The binder covered a patch of β-strands and neighbouring loops on a glyoxalase from an Actinomycetes bacterium. This surface mixed leucines, valines and prolines with polar and charged side chains. The binder was a nanobody (VHH) of 120 residues, numbered here sequentially along the chain and not by an antibody scheme.

Target sequence: MRLHHVNIAVHPDLLEAEMGFLAGCLGLSRLDPGPELAERARWYEFPDGSQVHLSRTTDPISTRPGHIALDVGDALDEIDQRLVAAGLSPQRQQGREPAVSLVSDPAGHLWELRAPD

Starting nanobody: QVQLVESGGGLVQAGGSLRLSCAASGSIAFVAEMGWYRQAPGKQREVVATSASPFNINYADSVKGRFTISRDNDKNTVDLQMNNLKPEDTADYYCRADILDRGFGQYDYWGQGTQVTVSS

Folding the sequences together gives this model.
Amino acid sequence: MRLHHVNIAVHPDLLEAEMGFLAGCLGLSRLDPGPELAERARWYEFPDGSQVHLSRTTDPISTRPGHIALDVGDALDEIDQRLVAAGLSPQRQQGREPAVSLVSDPAGHLWELRAPD
Amino acid sequence: QVQLVESGGGLVQAGGSLRLSCAASGSIAFVAEMGWYRQAPGKQREVVATSASPFNINYADSVKGRFTISRDNDKNTVDLQMNNLKPEDTADYYCRADILDRGFGQYDYWGQGTQVTVSS
């Protein structure tokens, strides 16, 4: 058993910013969903083949607490720099091992970005 | 332990203004969302305004254009500026926060509330 994908919701006005977070900051590869789905599907892939899918909603986000945690290998400092350059505010946790940064994405979802155990 | 403390409630005449403030304190690693809810006598608690990020701010339709939510992430505070108040805004106002504590447990926290009364 392994994770196939997570779906996260985003307001349509924030879709471009969220795509930039996944691709530009986290470095995920965008998947080609094929011609039938190309106009609507926004799918991104991790190196292990698990995926993030973006859906659209005008409903309030964060009405249910929860977050995604990623093992980012040795890339934590580089990712933090890309997040800051994108106008986001990653918070590196002082004195914590392994190293961890916490950040809200443009859509308002919490992410935990961590070095390996 | 994390605590939320509201302030700024009171009695005001219709058309007036109030500013509510809420401060989160304690063993906090990250504040994911803060917001304001209200409960009028005999009614269910309803959302007033929420802020998950500077880019994700939401208002109830009944308060749009009159109320403004703002956050100070350095102080872990959220304020609600309430303008052009109406008698139907009379309620207990509650601060809610979605907070990751220093043990990385993520929970909803609620304040004890502050009363707002708008007289005609």

Nothing was measured in the lab: every structure was predicted, and every outcome was computed from the modelled interface. Each design was made from the best one so far, called the working design, and compared with it.

## Design 1: L100R, Q106Y, D108W

With L100R, Q106Y and D108W in place in CDR3, predicted binding fell. Neither the starting nanobody nor this variant could be placed reliably on the target, so no contacts explained the drop. The starting sequence remained the working design.

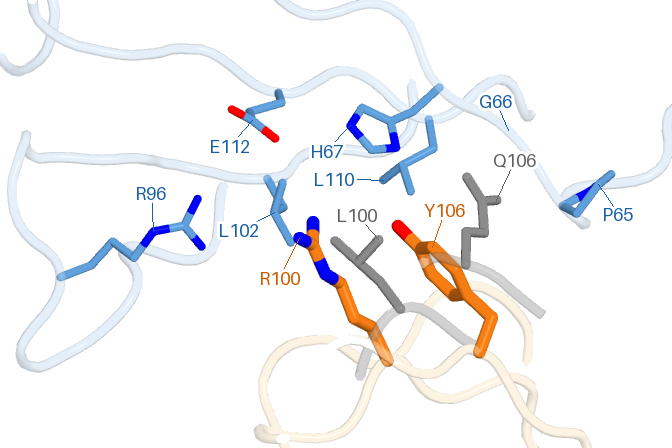
Q106Y and L100R near target P65, H67, L102 and L110, with old side chains in gray, new ones in orange and target residues in blue. Here and below, any dashes link polar atoms that lie close in one sampled model; the text goes by what most predictions agree on, which may be fewer bonds.

## Design 2: F30V

The F30V variant was predicted to bind worse. It replaced an aromatic ring in CDR1 with a small branched side chain, but the binding mode stayed uncertain and offered no explanation. The mutation was dropped.

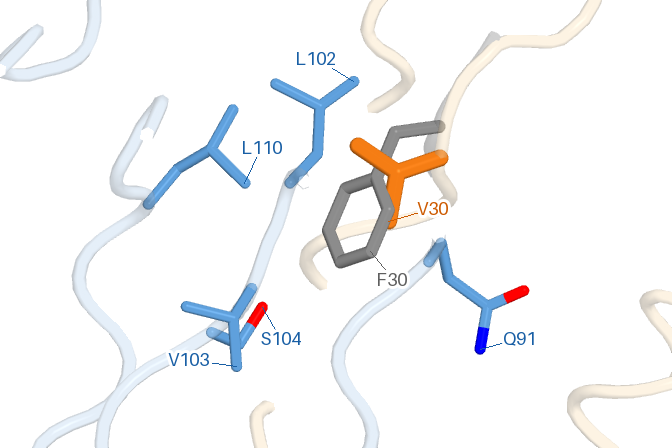
F30V with target Q91, L102, V103, S104 and L110.

## Design 3: F30G, N56R, D98E

With F30G, N56R and D98E, one mutation in each CDR, binding was expected to decrease. They removed a ring, added a positive charge and lengthened an acidic side chain. Again there was no trustworthy complex to interpret, and none was kept.

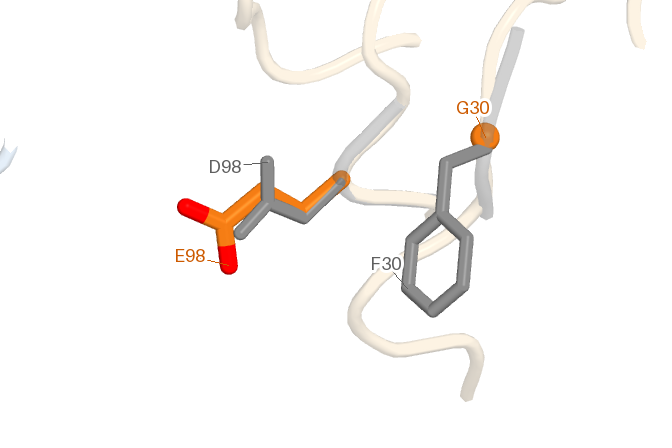
F30G and D98E, with the old binder superimposed on the new pose and no target residue near enough to draw.

## Design 4: A32V

A32V, in CDR1, improved predicted binding and gave a new working design. The nanobody now took up a well-defined position, with its V32 resting against target L110. Valine offers more nonpolar surface than alanine, which plausibly helped seat the loop on this strand leucine.

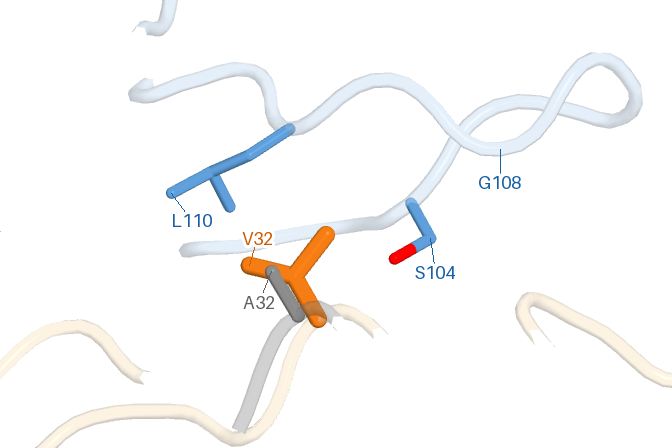
A32V with target S104, G108 and L110.

## Design 5: V32R, R96G, Q106N

Applied to the working design, V32R, R96G and Q106N strongly disfavored modelled binding and were discarded. Beforehand, binder V32 had touched target L110, and binder R96 in CDR3 had hydrogen-bonded to the backbone of target T63. Binder Q106 had lain against target P65 and G66, bonding to the G66 backbone and to H67.

The variant had no dependable placement. A charge beside the leucine or lost hydrogen-bonding reach could each have contributed.

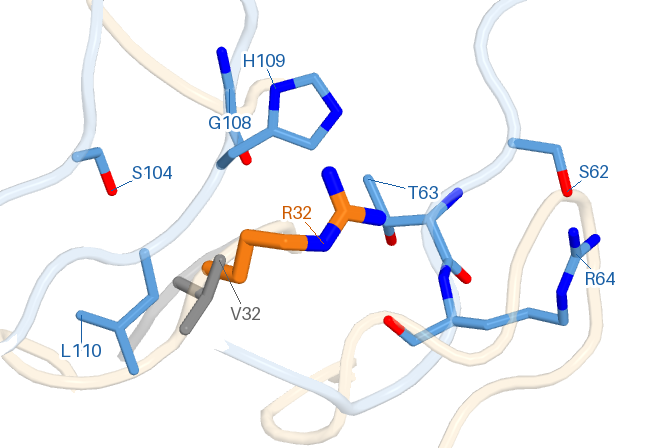
V32R, with the variant overlaid on the earlier design's pose, near target T63, S104, G108 and L110.

## Design 6: V32I, S53H, L100K

Once V32I, S53H and L100K were made, the nanobody was expected to grip the target more loosely. In the working design, which was retained, binder V32 and L100 both met target L110, and L100 also reached target L102. Binder S53 in CDR2 had no consistent partner.

The variant's contacts could not be assigned. Lysine would seem a poor match for these leucines, although its effect was not isolated.

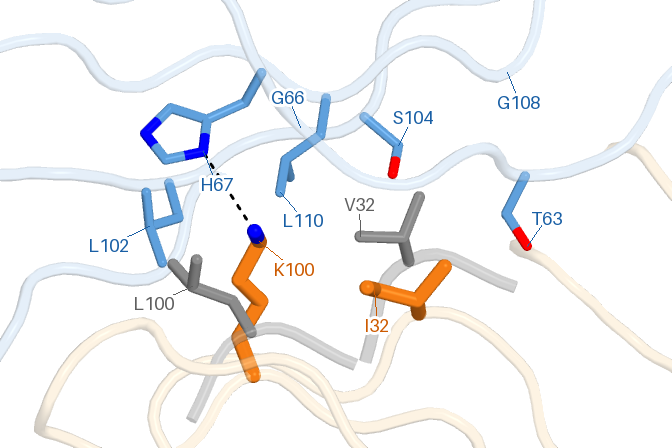
L100K and V32I with target T63, H67, L102 and L110.

## Design 7: F30W

With F30W in place, computed binding fell sharply, and the mutation was rejected. Binder F30 had nestled against target Q91, L102, V103 and L110, whereas the tryptophan variant had no clear binding mode. The fused indole may have been too wide for that space.

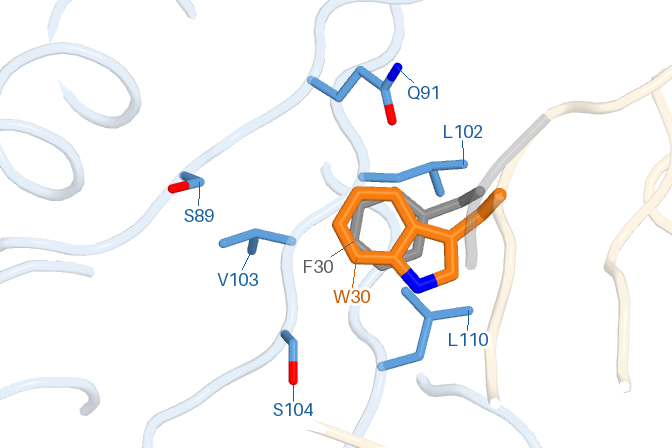
F30W with target Q91, L102, V103 and L110.

## Design 8: F30Y

The F30Y variant was predicted to bind better and became the working design. Binder Y30 kept the phenylalanine's contacts and also reached target S104, hydrogen-bonding to its side chain and backbone. Elsewhere, binder E33 gained contact with target S62 and a bond to the target T63 backbone, while binder Y37 bonded to target S62.

The site thus appeared to suit a six-membered ring better than valine or tryptophan, with a polar partner in reach of the hydroxyl.

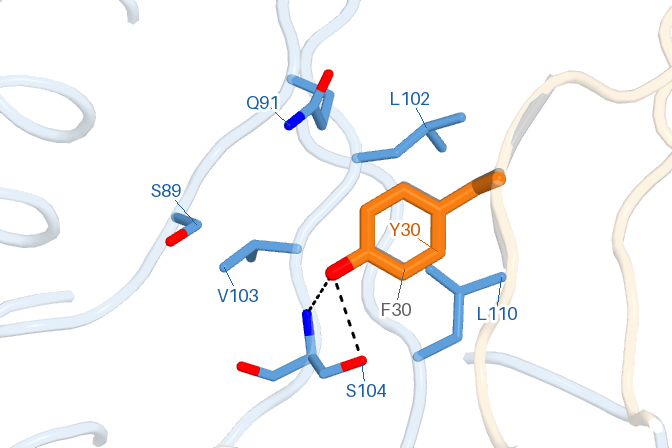
F30Y with target Q91, L102, V103, S104 and L110.

## Design 9: A52Y

With A52Y in CDR2, binding was expected to decrease greatly. Binder A52 had sat against target G108, and the tyrosine variant could not be positioned with confidence. The much larger side chain may not have fitted with the surrounding binder residues as they stood. The working design was unchanged.

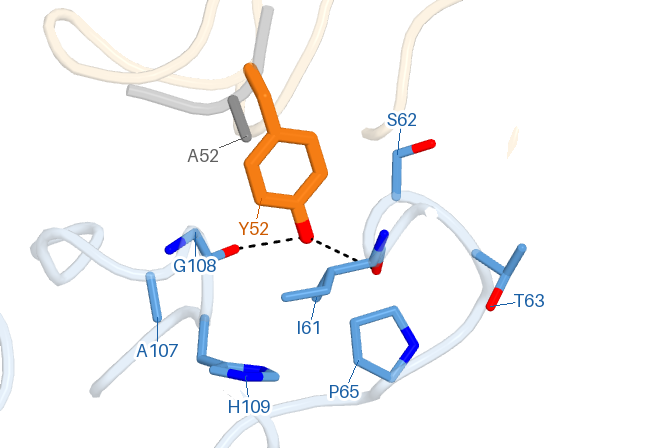
A52Y with target I61, T63, G108 and H109.

## Design 10: D98N

D98N, in CDR3, impaired predicted binding and was set aside. Binder D98 had hydrogen-bonded to target T63 and leaned on target P65, while the neutral asparagine only grazed target R64. Binder E33 and Y37 also lost contacts with the target's S62–T63 stretch. A new bond from the binder A29 backbone to target Q93 apparently did not compensate in this background.

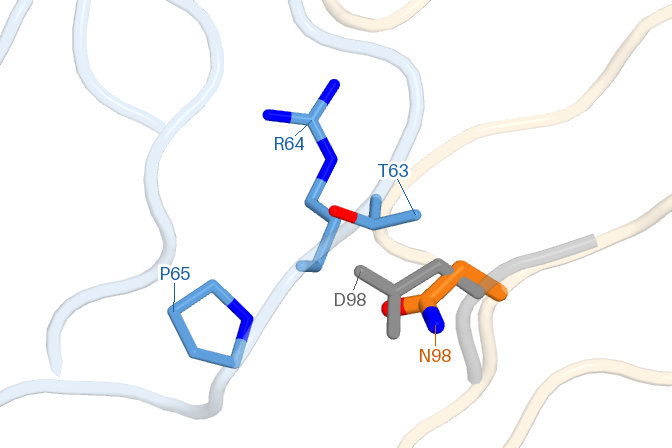
D98N with target T63, R64 and P65.

## Design 11: S53A, F55N, Q106K

Applied together, S53A, F55N and Q106K heavily disfavored computed binding and were not kept. Binder S53 had only brushed target D105 and P106, but binder F55 had covered target L88 and P106, and binder Q106 had bonded to target G66 and H67.

No reliable complex emerged. Losing the ring over a nonpolar patch was one possible cause. Another was trading an amide, which can donate and accept hydrogen bonds, for a charged group that only donates.

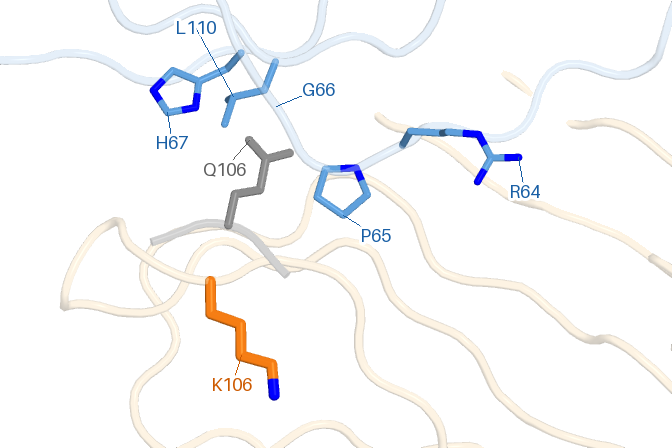
Q106K, with the variant overlaid on the earlier design's pose, near target P65, G66 and H67.

## Design 12: A52Y, S53M, D98N

Once A52Y, S53M and D98N were made, the nanobody was predicted to grip the target far more tightly, and all three joined the working design. Where alanine had met only target G108, binder Y52 lay against target I61, T63, S104 and G108 and hydrogen-bonded to the backbone of target D105, G108 and H109. Binder N98 kept the bond to target T63 and exchanged contact with target P65 for a bond to the target R64 backbone.

Binder M53 just skimmed target S104, much as serine had skimmed target D105 and P106. Binder N56 shifted from target L14 to I61, and binder E33 and Y37 let go of target S62.

A52Y and D98N had each been unfavorable alone, so the gain depended on the combination. Methionine might have changed how CDR2 sat, but its faint contact did not explain the result, and it was not tested singly.

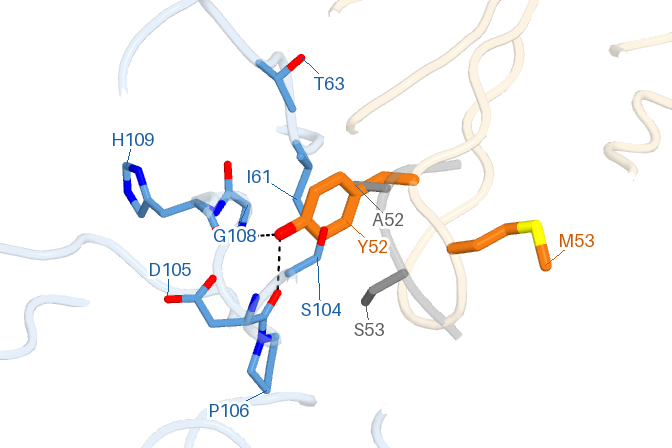
A52Y and S53M with target I61, T63, S104, D105, G108 and H109.

## Design 13: Y107G

With Y107G in place in CDR3, modelled binding dropped steeply, so tyrosine stayed. Binder Y107 had made only marginal contact with target P65, and glycine made none that persisted, a difference too small to explain the outcome. However, binder E33, N56 and N58 also lost packing against target T63, I61 and P60, respectively. The tyrosine may have supported the nanobody's own loop structure in a way flexible glycine could not.

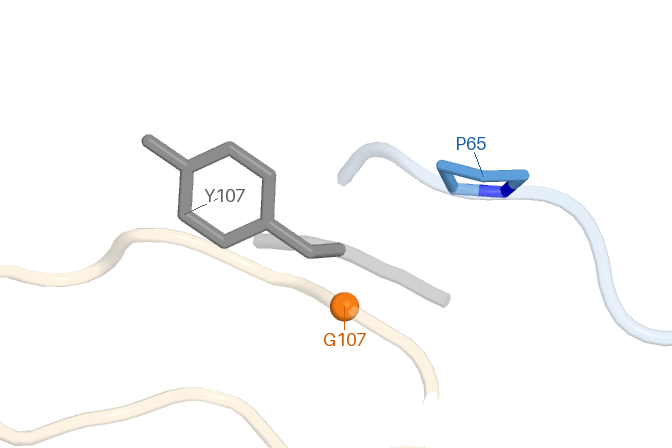
Y107G with target P65.

## Design 14: Y30F, Y52A, L100V

The variant carrying Y30F, Y52A and L100V was predicted to bind far worse and was abandoned. It lacked the hydroxyl that had bonded to target S104 and the ring that had spanned target I61, T63 and G108, and it had a shorter side chain where leucine had met target L102 and L110. Its placement was uncertain, and the cost could not be divided among the mutations.

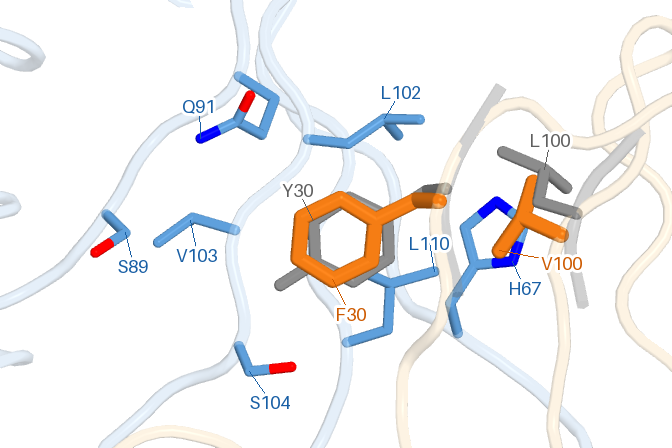
Y30F and L100V with target Q91, L102, S104 and L110.

## Design 15: Y52A

With Y52A alone, binding was expected to decrease relative to the working design. Alanine held none of the tyrosine's contacts, and binder E33 and N98 lost their bonds to the backbone of target T63 and R64, respectively. Binder P54 settled against target L88, D105 and P106, seemingly without making up the difference. This reversion showed that binder Y52 contributed to the prediction when M53 and N98 were present, and it was retained.

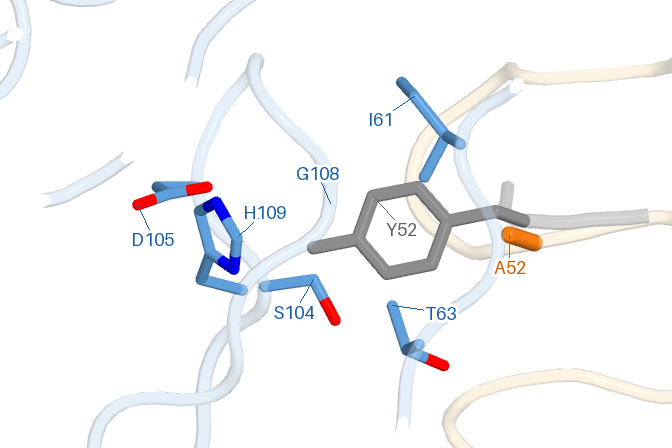
Y52A with target I61, T63, S104, D105, G108 and H109.

## Design 16: R96Y, L100I, F104W

R96Y, L100I and F104W, all in CDR3, severely impaired predicted binding and were left out. Binder R96 had bonded to the target T63 backbone, binder L100 had met target L102 and L110, and binder F104 had rested on the target's R96, V100, L102 and E112. The variant could not be placed reliably. Loss of the arginine's bond or the altered shape of either hydrophobic side chain could have been responsible.

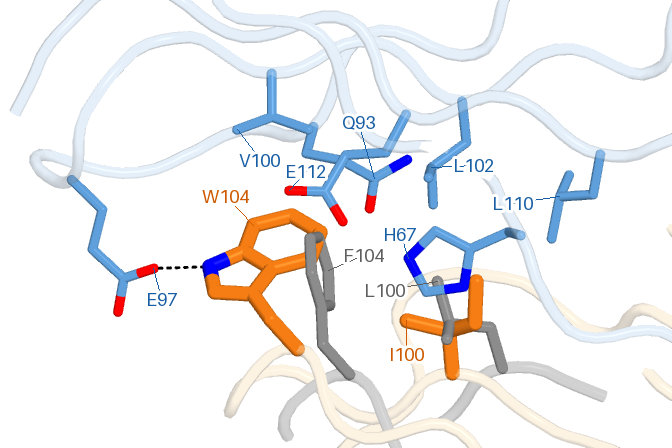
F104W and L100I with target V100, L102, L110 and E112.

## What the predictions favored

Design 12 was the best overall. It carried F30Y, A32V, A52Y, S53M and D98N, had a confidently modelled interface, and was predicted to bind far better than the starting nanobody.

Final sequence: QVQLVESGGGLVQAGGSLRLSCAASGSIAYVVEMGWYRQAPGKQREVVATSYMPFNINYADSVKGRFTISRDNDKNTVDLQMNNLKPEDTADYYCRANILDRGFGQYDYWGQGTQVTVSS

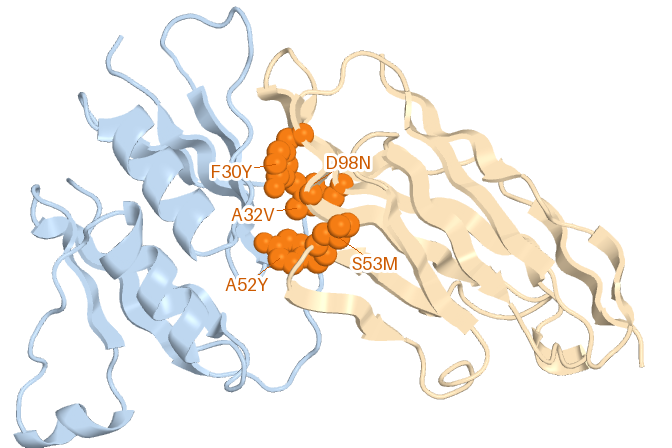
The whole final complex, with the target in pale blue, the binder in pale orange and side chains that differ from the start as orange spheres.

Over the strand surface around target L102 and L110, the predictions favored closely sized hydrophobic side chains. Valine outperformed alanine at binder position 32, and tyrosine did best at 30, where it also bonded to target S104. Binder L100 and F104 completed this cover, and binder F55 lay on target L88 and P106, although these three were only mutated alongside others.

Along the target loop from T63 to H67, the favored design supplied hydrogen bonds through binder E33, R96, N98 and Q106, often to the backbone. Binder Y52 linked target I61 and T63 to the region from S104 to H109. Binder Y52, M53 and N98 were favored as a set, while A52Y or D98N introduced alone lowered predicted binding.

The clearest things to avoid were valine or tryptophan at binder position 30 and glycine at 107. On the weaker evidence of combined mutations, the predictions also argued against positive charges at binder positions 32 and 100, and against replacing binder F55, R96, L100, F104 or Q106.